# Redesigning a nanobody against a DUF3298 domain, round by round

The surface covered here mixes strands and loops. Part of it is greasy and aromatic, part carries acidic side chains, and much of the rest is exposed backbone that a binder can hydrogen-bond to. It belongs to a DUF3298 domain-containing protein from Pseudomonas plecoglossicida, and the binder is a nanobody that reaches it mostly with CDR3, helped by CDR2 and a few framework residues. Every structure and every outcome below is a model's prediction; nothing here was measured in a lab.

Target sequence: MKITKADIEGDFLNVVAEGYFFGHGAGSAANRVISVNLNLKTGEPVEFKDLFRAGYIKPINQLTASRLSSQIPDHWFETVTDDQCYYFDSSYLNLCFSEYGVASGANGNVTVSIKIKDLRGFVSLNGPLAFAF

Starting nanobody: QVQLVESGGGSVQPGESLRLSCQASGRSVSTLAMAWYRQAPGKQRELVARISTRGKIKYGDSAWGRFTISRDNTRNTVYLQMTSLNVEDTAVYYCNGQSGGGGSGKDYELYWGRGTQVTVSS

Structure prediction before any mutation:
């Protein structure tokens, strides 16, 4: 794994790492992407669910699927999870998907970018994205 | 610990049918999105068919109307029924399994079988 992004936005650190891994049972190497997201004031991890208010999965799924359909029409994305791989800057929330996760392997690792302002009403007022509202 | 083993490949003539099987061990196929991929020499590995944990099915362009994926949780096996085979279907067919949310999160795992050869020739 190599670190491909390490950025601070406000009090929050986002680290993204990527690399080739053999899957279990070994048939082919596949790209993998992971993130570690930290609150620098508390030292605690910030999971994807912590960005949002309760009930966030359905609206985030709709936004994510819409963006994926534009860039990869043949995708099979169904849902984010509470620990979805992500990073953000002042303008965008970026969701990361490992190779084969939401589309065939021809696309490698996939990133979906959502404007933070499009998340109005869904973000937690106590979370890392509150600065935009 | 999780293993996927394909079987049912072989040589057939154009227009004939084959059924591939992928038997899983170490984990239930009901907890995985299961797929068949294929790779011909010199080509990229391409999706043939995928069935999600919820039973949603997606077919690759090359399989449209001719192939059917199915899952049998009792036998812990996924099948690919192939009909109307032609020469362009000659490839190694790989079984694939995925856990976790779309290739994200800490629980994402990707499993591959070793493949089974399908050869279509006159």
């Amino acid at each position: 794994m190599k670190i491909t992004k390490a950025d601070i936005e406000g009090d929050f650190l986002n680290v993204v790492a990527e690399g080739y891994f053999f899957g279990h049972g070994a048939g082919s190497a596949a790209n993998r992407v992971i993130s570690v997201n930290l609150n620098l004031k508390t030292g605690e991890p910030v999971e994807f669910k912590d960005l949002f208010r309760a009930g966030y999965i359905k609206p985030i799924n709709q936004l994510t699927a819409s963006r994926l359909s534009s860039q990869i029409p043949d995708h099979w994305f169904e849902t984010v999870t509470d620990d979805q791989c992500y990073y953000f800057d002042s303008s965008y929330l970026n969701l990361c998907f490992s190779e084969y996760g939401v589309a065939s392997g021809a696309n490698g690792n996939v990133t979906v970018s959502i404007k933070i302002k499009d998340l109005r009403g869904f973000v937690s007022l106590n979370g890392p994205l509150a600065f935009a509202f | 610990q999780v293993q996927l083993v394909e079987s049912g490949g072989g040589s057939v003539q154009p227009g004939e049918s084959l059924r591939l099987s992928c038997q899983a061990s170490g984990r239930s196929v009901s907890t995985l999105a299961m797929a068949w991929y294929r790779q011909a020499p010199g080509k990229q590995r391409e999706l043939v068919a995928r069935i999600s944990t919820r039973g949603k099915i997606k077919y690759g362009d090359s399989a449209w109307g001719r192939f059917t994926i199915s899952r049998d949780n009792t036998r812990n096996t996924v099948y690919l029924q192939m009909t109307s085979l032609n020469v362009e279907d000659t490839a190694v067919y790989y079984c694939n399994g995925q856990s976790g949310g779309g290739g994200s999160g800490k629980d994402y795992e990707l499993y591959w079988g070793r493949g089974t050869q399908v050869t279509v020739s006159s």

Both chains are numbered sequentially from their first residue, so the nanobody numbers do not follow an antibody scheme.

In the starting model, binder L47, R50 and K58 rest against target W76, while binder Y37, L110 and W112 rest against target Y100. Between these two aromatic anchors, CDR3 runs along the target, with G103 pairing to S98 backbone to backbone and Y108 lying over R32 and S98. Each round below mutates the incumbent, meaning the best design so far, and a mutant replaces it only if it is predicted to bind better.

## Round 1: R50K

The single mutation is R50K, in CDR2. The mutant is predicted to bind worse than the starting design, which stays the incumbent.

R50 lies against target W76, and K50 still does. The positive charge is kept too, so the contacts explain little. One possible reason is that arginine's flat, broad end group suits an aromatic partner better than lysine's slim chain. Nearby, the S104 side chain gives up its hydrogen bonds to the backbone of target C85 and C96, though its own backbone now pairs with C85.

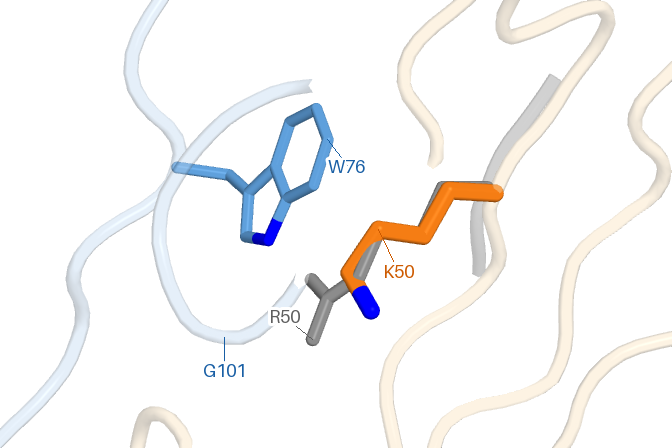
Close-up of R50K near target residues W76 and G101, with the old side chain in gray, the new one in orange and the target's residues in blue. The close-ups each come from a single predicted structure, whose polar contacts are dashed; a bond that most other predictions lack is treated as absent in the text.

## Round 2: G103N and G105W

Two CDR3 glycines change together: G103N and G105W. The pair is predicted to bind better, and the double mutant becomes the incumbent.

G103 offered only backbone, paired with target S98. N103 pairs with the backbone of C85 instead, and its side chain hydrogen-bonds to T81 and Q84. G105 hardly made contact, whereas W105 covers target I34 and D83. The S98 pairing passes to the neighboring G102. The likely gain is side-chain contact where there was none, but the round cannot say which mutation matters more.

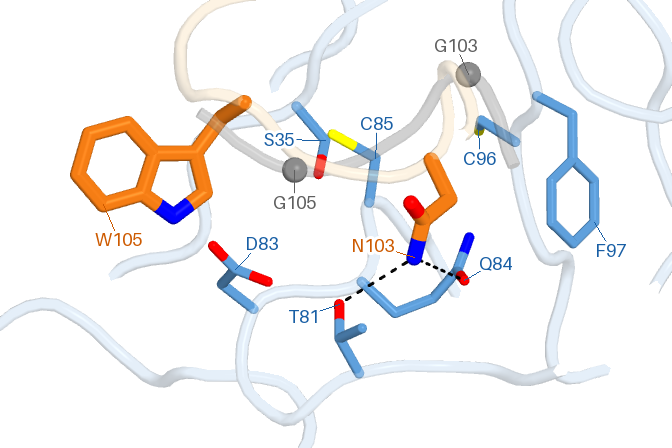
Close-up of G103N and G105W beside target residues T81, D83, Q84, C85 and F97.

## Round 3: R50K and Y108R

R50K returns, now joined by Y108R in CDR3. This combination is predicted to bind far worse, so the incumbent from round 2 stands.

In the incumbent, Y108 lies against target F21, R32 and S98, and its side chain hydrogen-bonds to the backbone of E99 and G101. R108 keeps only S98 as a packing partner, plus a hydrogen bond from its own backbone to R32. An inference from charge: arginine is a poor replacement for an aromatic ring beside another arginine, target R32. K50 still touches W76, and since R50K was also unfavorable alone in round 1, it may add to the loss.

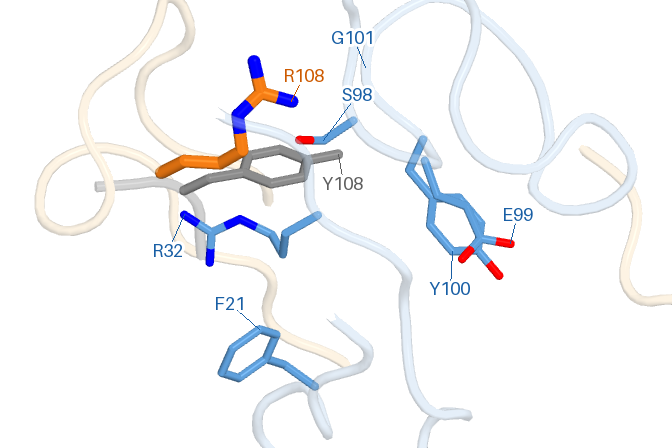
Close-up of Y108R among target residues F21, R32, S98, E99, Y100 and G101.

## Round 4: K106I and Y108A

Two CDR3 positions change, K106I and Y108A. The double mutant is predicted to bind far worse, and the incumbent is unchanged.

K106 only grazes target R32 and D83 at this stage, and I106 finds no stable partner at all. A108 keeps a contact with R32 but loses F21, S98 and both side-chain hydrogen bonds. G102 also loses its backbone pairing with S98. The missing aromatic side chain is the likelier cause, given how much more Y108 was doing, though the two mutations are not separated.

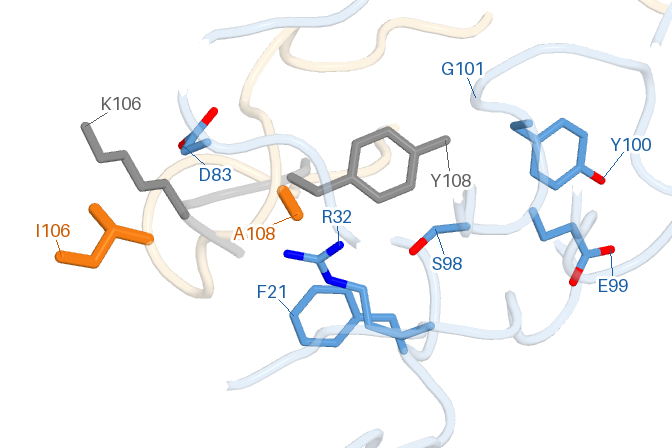
Close-up of K106I and Y108A near target residues F21, R32, D83, S98, E99 and G101.

## Round 5: W105I

One mutation, W105I, revisits the CDR3 position filled in round 2. It is predicted to bind better, so I105 is carried forward in a new incumbent.

W105 sat against target I34 and D83. I105 still touches I34, adds C85, and pairs with D83 backbone to backbone. Next door, K106 now forms a salt bridge with target E47. A plausible reading is that a compact greasy side chain matches I34 while letting the loop sit closer to the target's backbone.

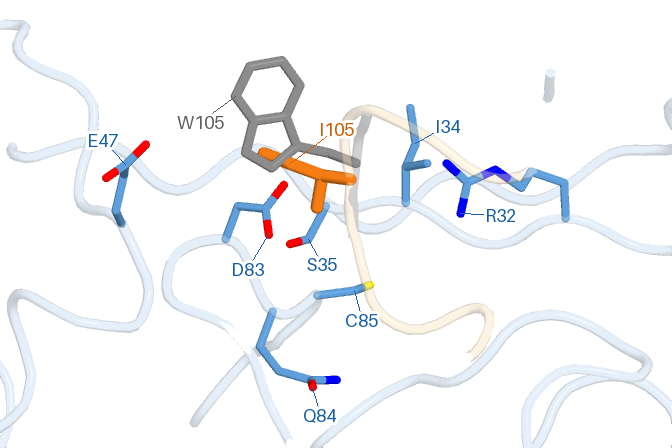
Close-up of W105I near target residues I34, E47, D83 and C85.

## Round 6: Y108H and L110T

Y108H and L110T fall close together near the end of CDR3. Together they are predicted to bind far worse, and the design with I105 remains the incumbent.

H108 still lies against target R32 and S98 and hydrogen-bonds to S98, but it loses F21, G101 and the bonds to the backbone of E99 and G101. T110 keeps the backbone pairing with target H24, yet no longer covers F21 or Y100 as L110 did. Both replacements are more polar and less greasy, which probably costs contact with those aromatics. The shares of the two mutations stay unknown.

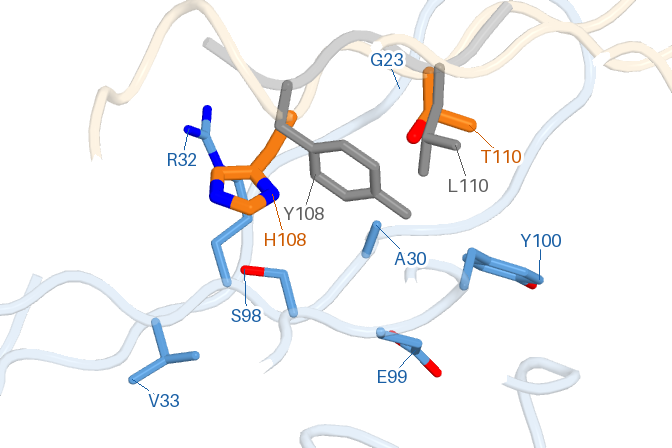
Close-up of Y108H and L110T near target residues A30, R32, S98, E99 and Y100.

## Round 7: R50Y, G101N and N103G

Three mutations arrive at once: R50Y in CDR2, and G101N and N103G in CDR3. The triple mutant is predicted to bind better and becomes the incumbent.

Y50 takes over the contact with target W76, now aromatic against aromatic. N101 hydrogen-bonds to the backbone of T79 and lies against F97 and V102, where G101 did very little. G103 gives up the asparagine's bonds to T81 and Q84 but keeps the backbone pairing with C85. The new contacts at 50 and 101 may outweigh those lost at 103, but nothing here isolates any of the three.

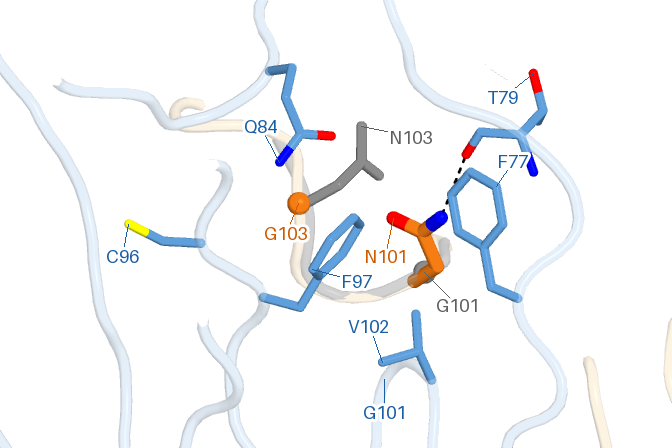
Close-up of G101N and N103G near target residues F77, T79, Q84, F97 and V102.

## Round 8: L110R

The only mutation is L110R, in CDR3. The mutant is predicted to bind worse than the incumbent, which is kept.

L110 rests against target F21 and Y100 while its backbone pairs with H24. R110 keeps the pairing and the Y100 contact, gains A30 and loses F21. Y108 drops its own contact with F21 as well. A charged side chain is probably a weaker match than leucine for this greasy spot.

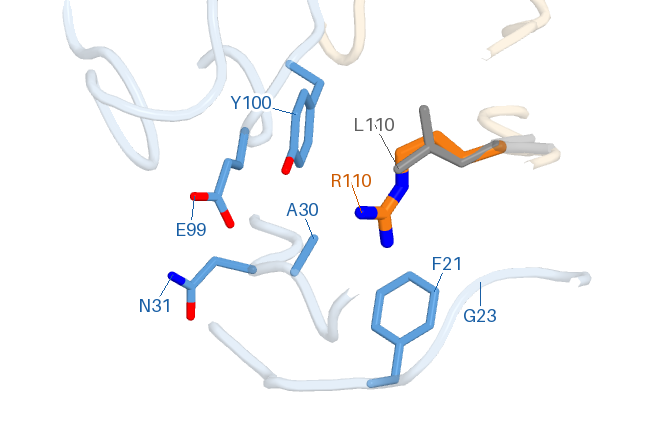
Close-up of L110R near target residues F21, A30, E99 and Y100.

## Round 9: Y50F, G102A and Y108P

Y50F in CDR2 is combined with G102A and Y108P in CDR3. The trio is predicted to bind worse, and the incumbent holds.

F50 still lies against target W76, so little changes there. A102 loses both backbone hydrogen bonds to S98, and P108 merely brushes R32 in place of Y108's many contacts. A new salt bridge between binder D107 and target R32 does not make up the difference. The losses at 102 and 108 look like the likelier cause, but they come as a package.

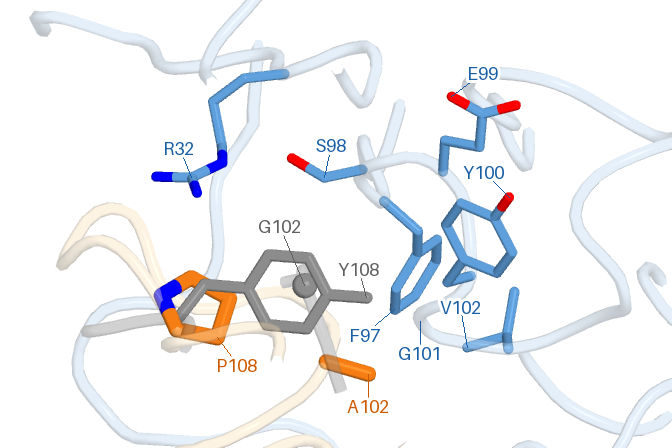
Close-up of G102A and Y108P near target residues R32, S98, E99, Y100 and G101.

## Round 10: K106R and Y108F

K106R and Y108F are both in CDR3. The double mutant is predicted to bind about as well as the incumbent, so it is not carried forward.

F108 keeps every packing contact of Y108, with target F21, R32, S98 and G101, but without a hydroxyl it cannot hydrogen-bond to the backbone of E99 and G101. R106 keeps the salt bridge to E47 and adds one to D83. A small loss and a small gain may cancel, or neither may matter much; the round cannot tell.

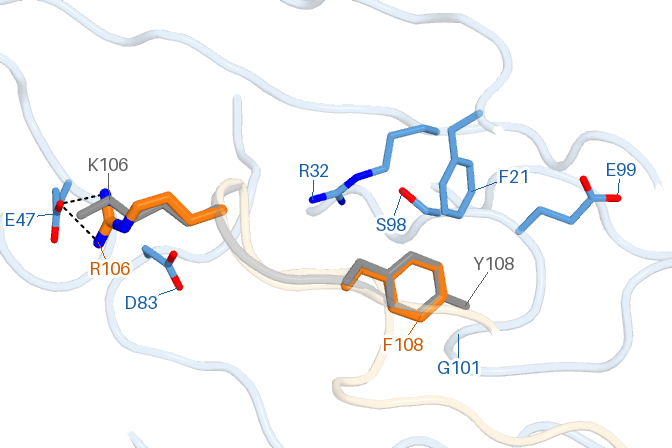
Close-up of K106R and Y108F near target residues F21, R32, E47, D83, S98, E99 and G101.

## Round 11: G103R

G103R puts a long, charged side chain in the middle of CDR3. On its own it is predicted to bind far worse, and G103 stays.

R103 keeps the backbone pairing with target C85 and even adds contacts with V80, T81 and F97. The damage shows at its neighbor: N101 loses its hydrogen bond to the backbone of T79 and its contact with F97. Size is the probable problem, with the arginine taking space that N101 was using.

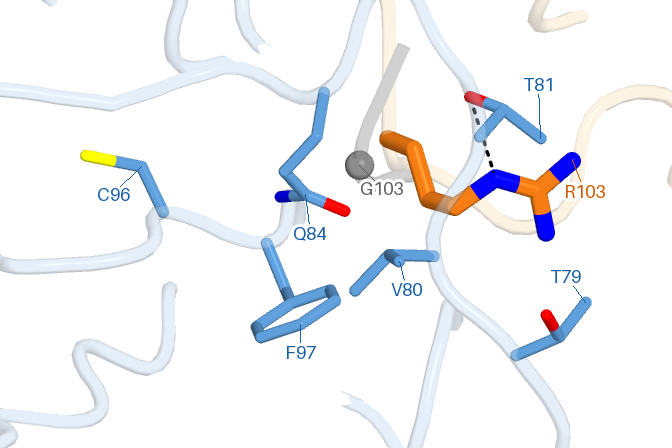
Close-up of G103R near target residues T79, V80, T81 and F97.

## Round 12: R54G

R54G removes a whole side chain from CDR2. The mutant is predicted to bind about equally well, and the incumbent keeps its place.

R54 lies against target E78, and G54 has no steady contact. Opposite charges might suggest a useful attraction, but no salt bridge is modelled, which fits a side chain that contributes little.

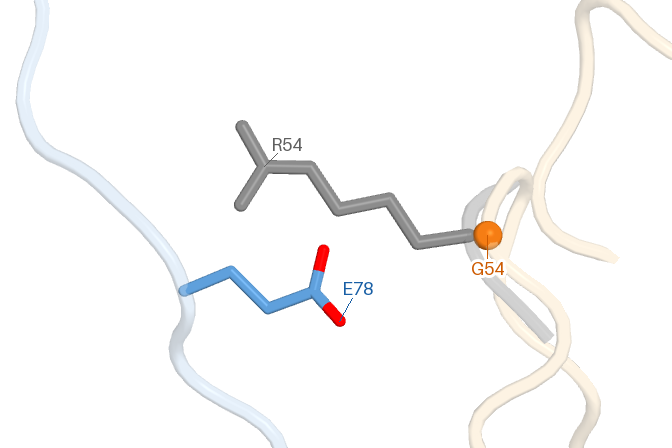
Close-up of R54G beside target residue E78.

## Round 13: Y50E and Y108R

Y50E in CDR2 is paired with Y108R in CDR3. The pair is predicted to bind far worse, leaving the incumbent in place.

E50 still touches target W76, but an acid lacks the aromatic face of tyrosine. R108 hydrogen-bonds to the backbone of E99 and loses all the packing that Y108 had on F21, R32, S98 and G101. As in round 3, placing a positive charge beside target R32 is a likely part of the trouble, though Y50E shares the round.

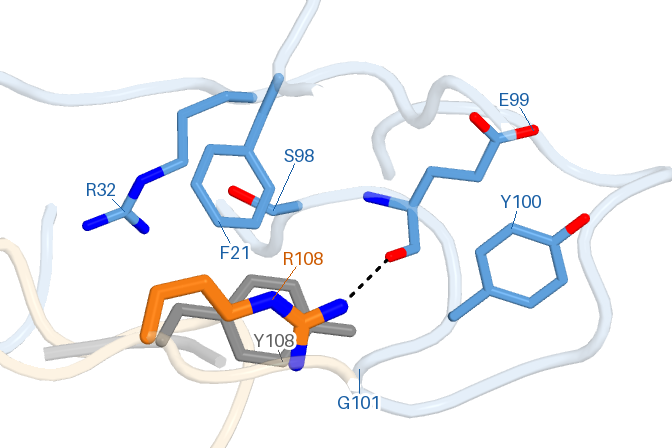
Close-up of Y108R near target residues F21, R32, S98, E99, Y100 and G101.

## Round 14: S52I, N101V and L110F

This round has S52I in CDR2 with N101V and L110F in CDR3. The triple mutant is predicted to bind far worse, so the incumbent remains.

In the incumbent, S52 hydrogen-bonds to target E78, N101 bonds to the backbone of T79, and L110 covers F21 and Y100. For the mutant, the model does not settle on a dependable placement, so there are no new contacts to interpret. Isoleucine and valine cannot make the side-chain hydrogen bonds of the residues they replace, which may contribute.

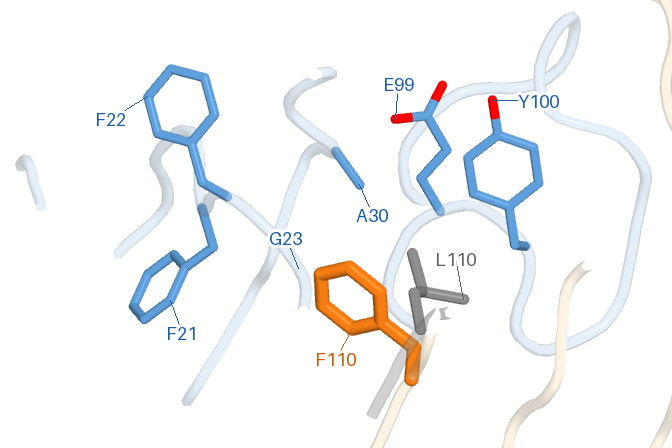
Close-up of L110F near target residues F21, A30, E99 and Y100.

## Round 15: G102M

G102M is a lone mutation in CDR3. It is predicted to bind worse, and the incumbent keeps its glycine.

G102 makes two backbone hydrogen bonds with target S98, one to its backbone and one to its side chain. M102 keeps the first, loses the second, and lies against S98 and G101. S104 loses its backbone hydrogen bond to R32, while N101 picks up bonds to the backbone of W76 and E78. The added bulk probably disturbs a tight stretch of loop.

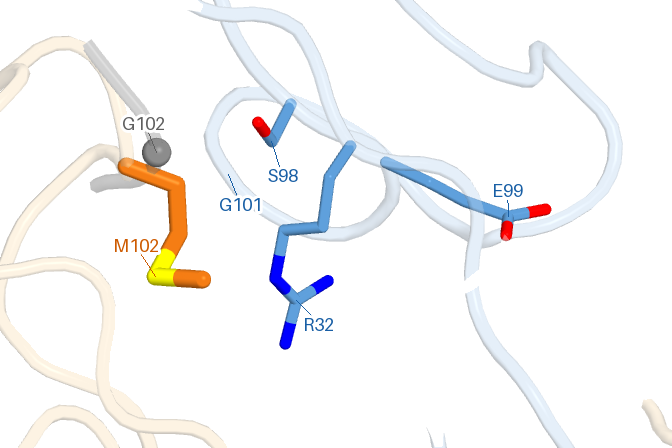
Close-up of G102M near target residues R32, S98, E99 and G101.

## Round 16: S52Y and N101Y

S52Y and N101Y put a tyrosine in CDR2 and another in CDR3. Together they are predicted to bind far worse, and the incumbent is retained.

Y52 lies against target W76 and E78 and hydrogen-bonds to the backbone of W76, in place of the S52 bond to E78. Y101 touches E78, T79 and T81 but loses F97, V102 and the bond to the backbone of T79. Contact is not scarce, so the contacts alone do not explain the size of the drop; the larger side chains may force the loops to shift.

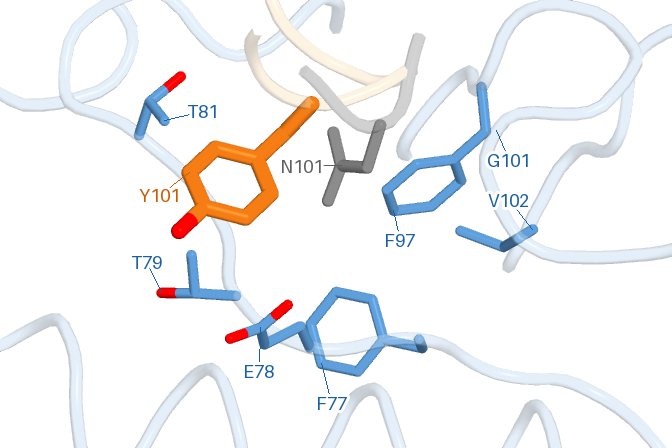
Close-up of N101Y near target residues F77, E78, T79, T81, F97 and V102.

## The best design and what this target wants

The overall best is the triple mutant from round 7, which is predicted to bind far better than the starting design. It differs from the start by R50Y, G101N and G105I, with position 103 back to glycine.

Final nanobody: QVQLVESGGGSVQPGESLRLSCQASGRSVSTLAMAWYRQAPGKQRELVAYISTRGKIKYGDSAWGRFTISRDNTRNTVYLQMTSLNVEDTAVYYCNGQSGNGGSIKDYELYWGRGTQVTVSS

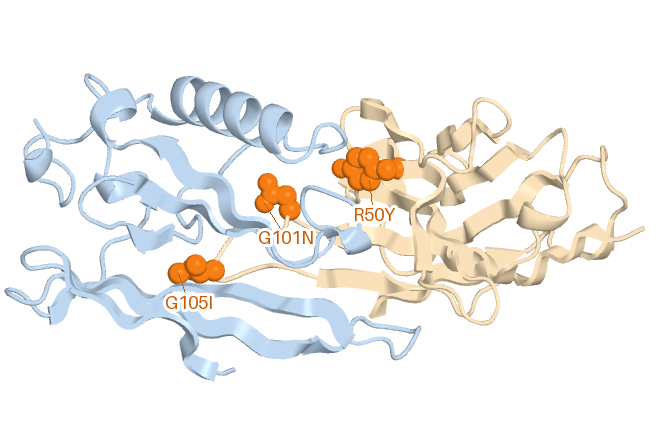
The whole final complex, with the target in pale blue, the binder in pale orange and the side chains that differ from the start as orange spheres.

The predictions favor an aromatic residue at binder 108, set against target F21, R32 and S98. Arginine, alanine, histidine and proline all appear in losing combinations there, while phenylalanine holds level alongside K106R, so the ring seems to matter more than the hydroxyl. Position 110 favors leucine against F21 and Y100: arginine loses on its own, and threonine and phenylalanine lose in company.

Position 105 favors a compact greasy side chain against I34, with isoleucine beating tryptophan directly. Glycine looks best at 102, where methionine loses alone and alanine loses within a trio. At 103, arginine is clearly unfavorable, but asparagine was part of one improvement and its removal part of another, so only the warning against bulk and charge is firm.

At 50, tyrosine against W76 is the choice in the best design, though it was never tested alone; lysine loses to arginine in the starting background. Asparagine at 101 is similarly unproven by itself, with valine and tyrosine seen only in losing combinations. Serine at 52, bonded to E78, is also best left alone, on equally shared evidence. A positive charge at 106 suits E47, and 54 looks free to vary. Above all, the predictions advise against charge in the greasy spots and bulk where CDR3 runs close to the target's backbone.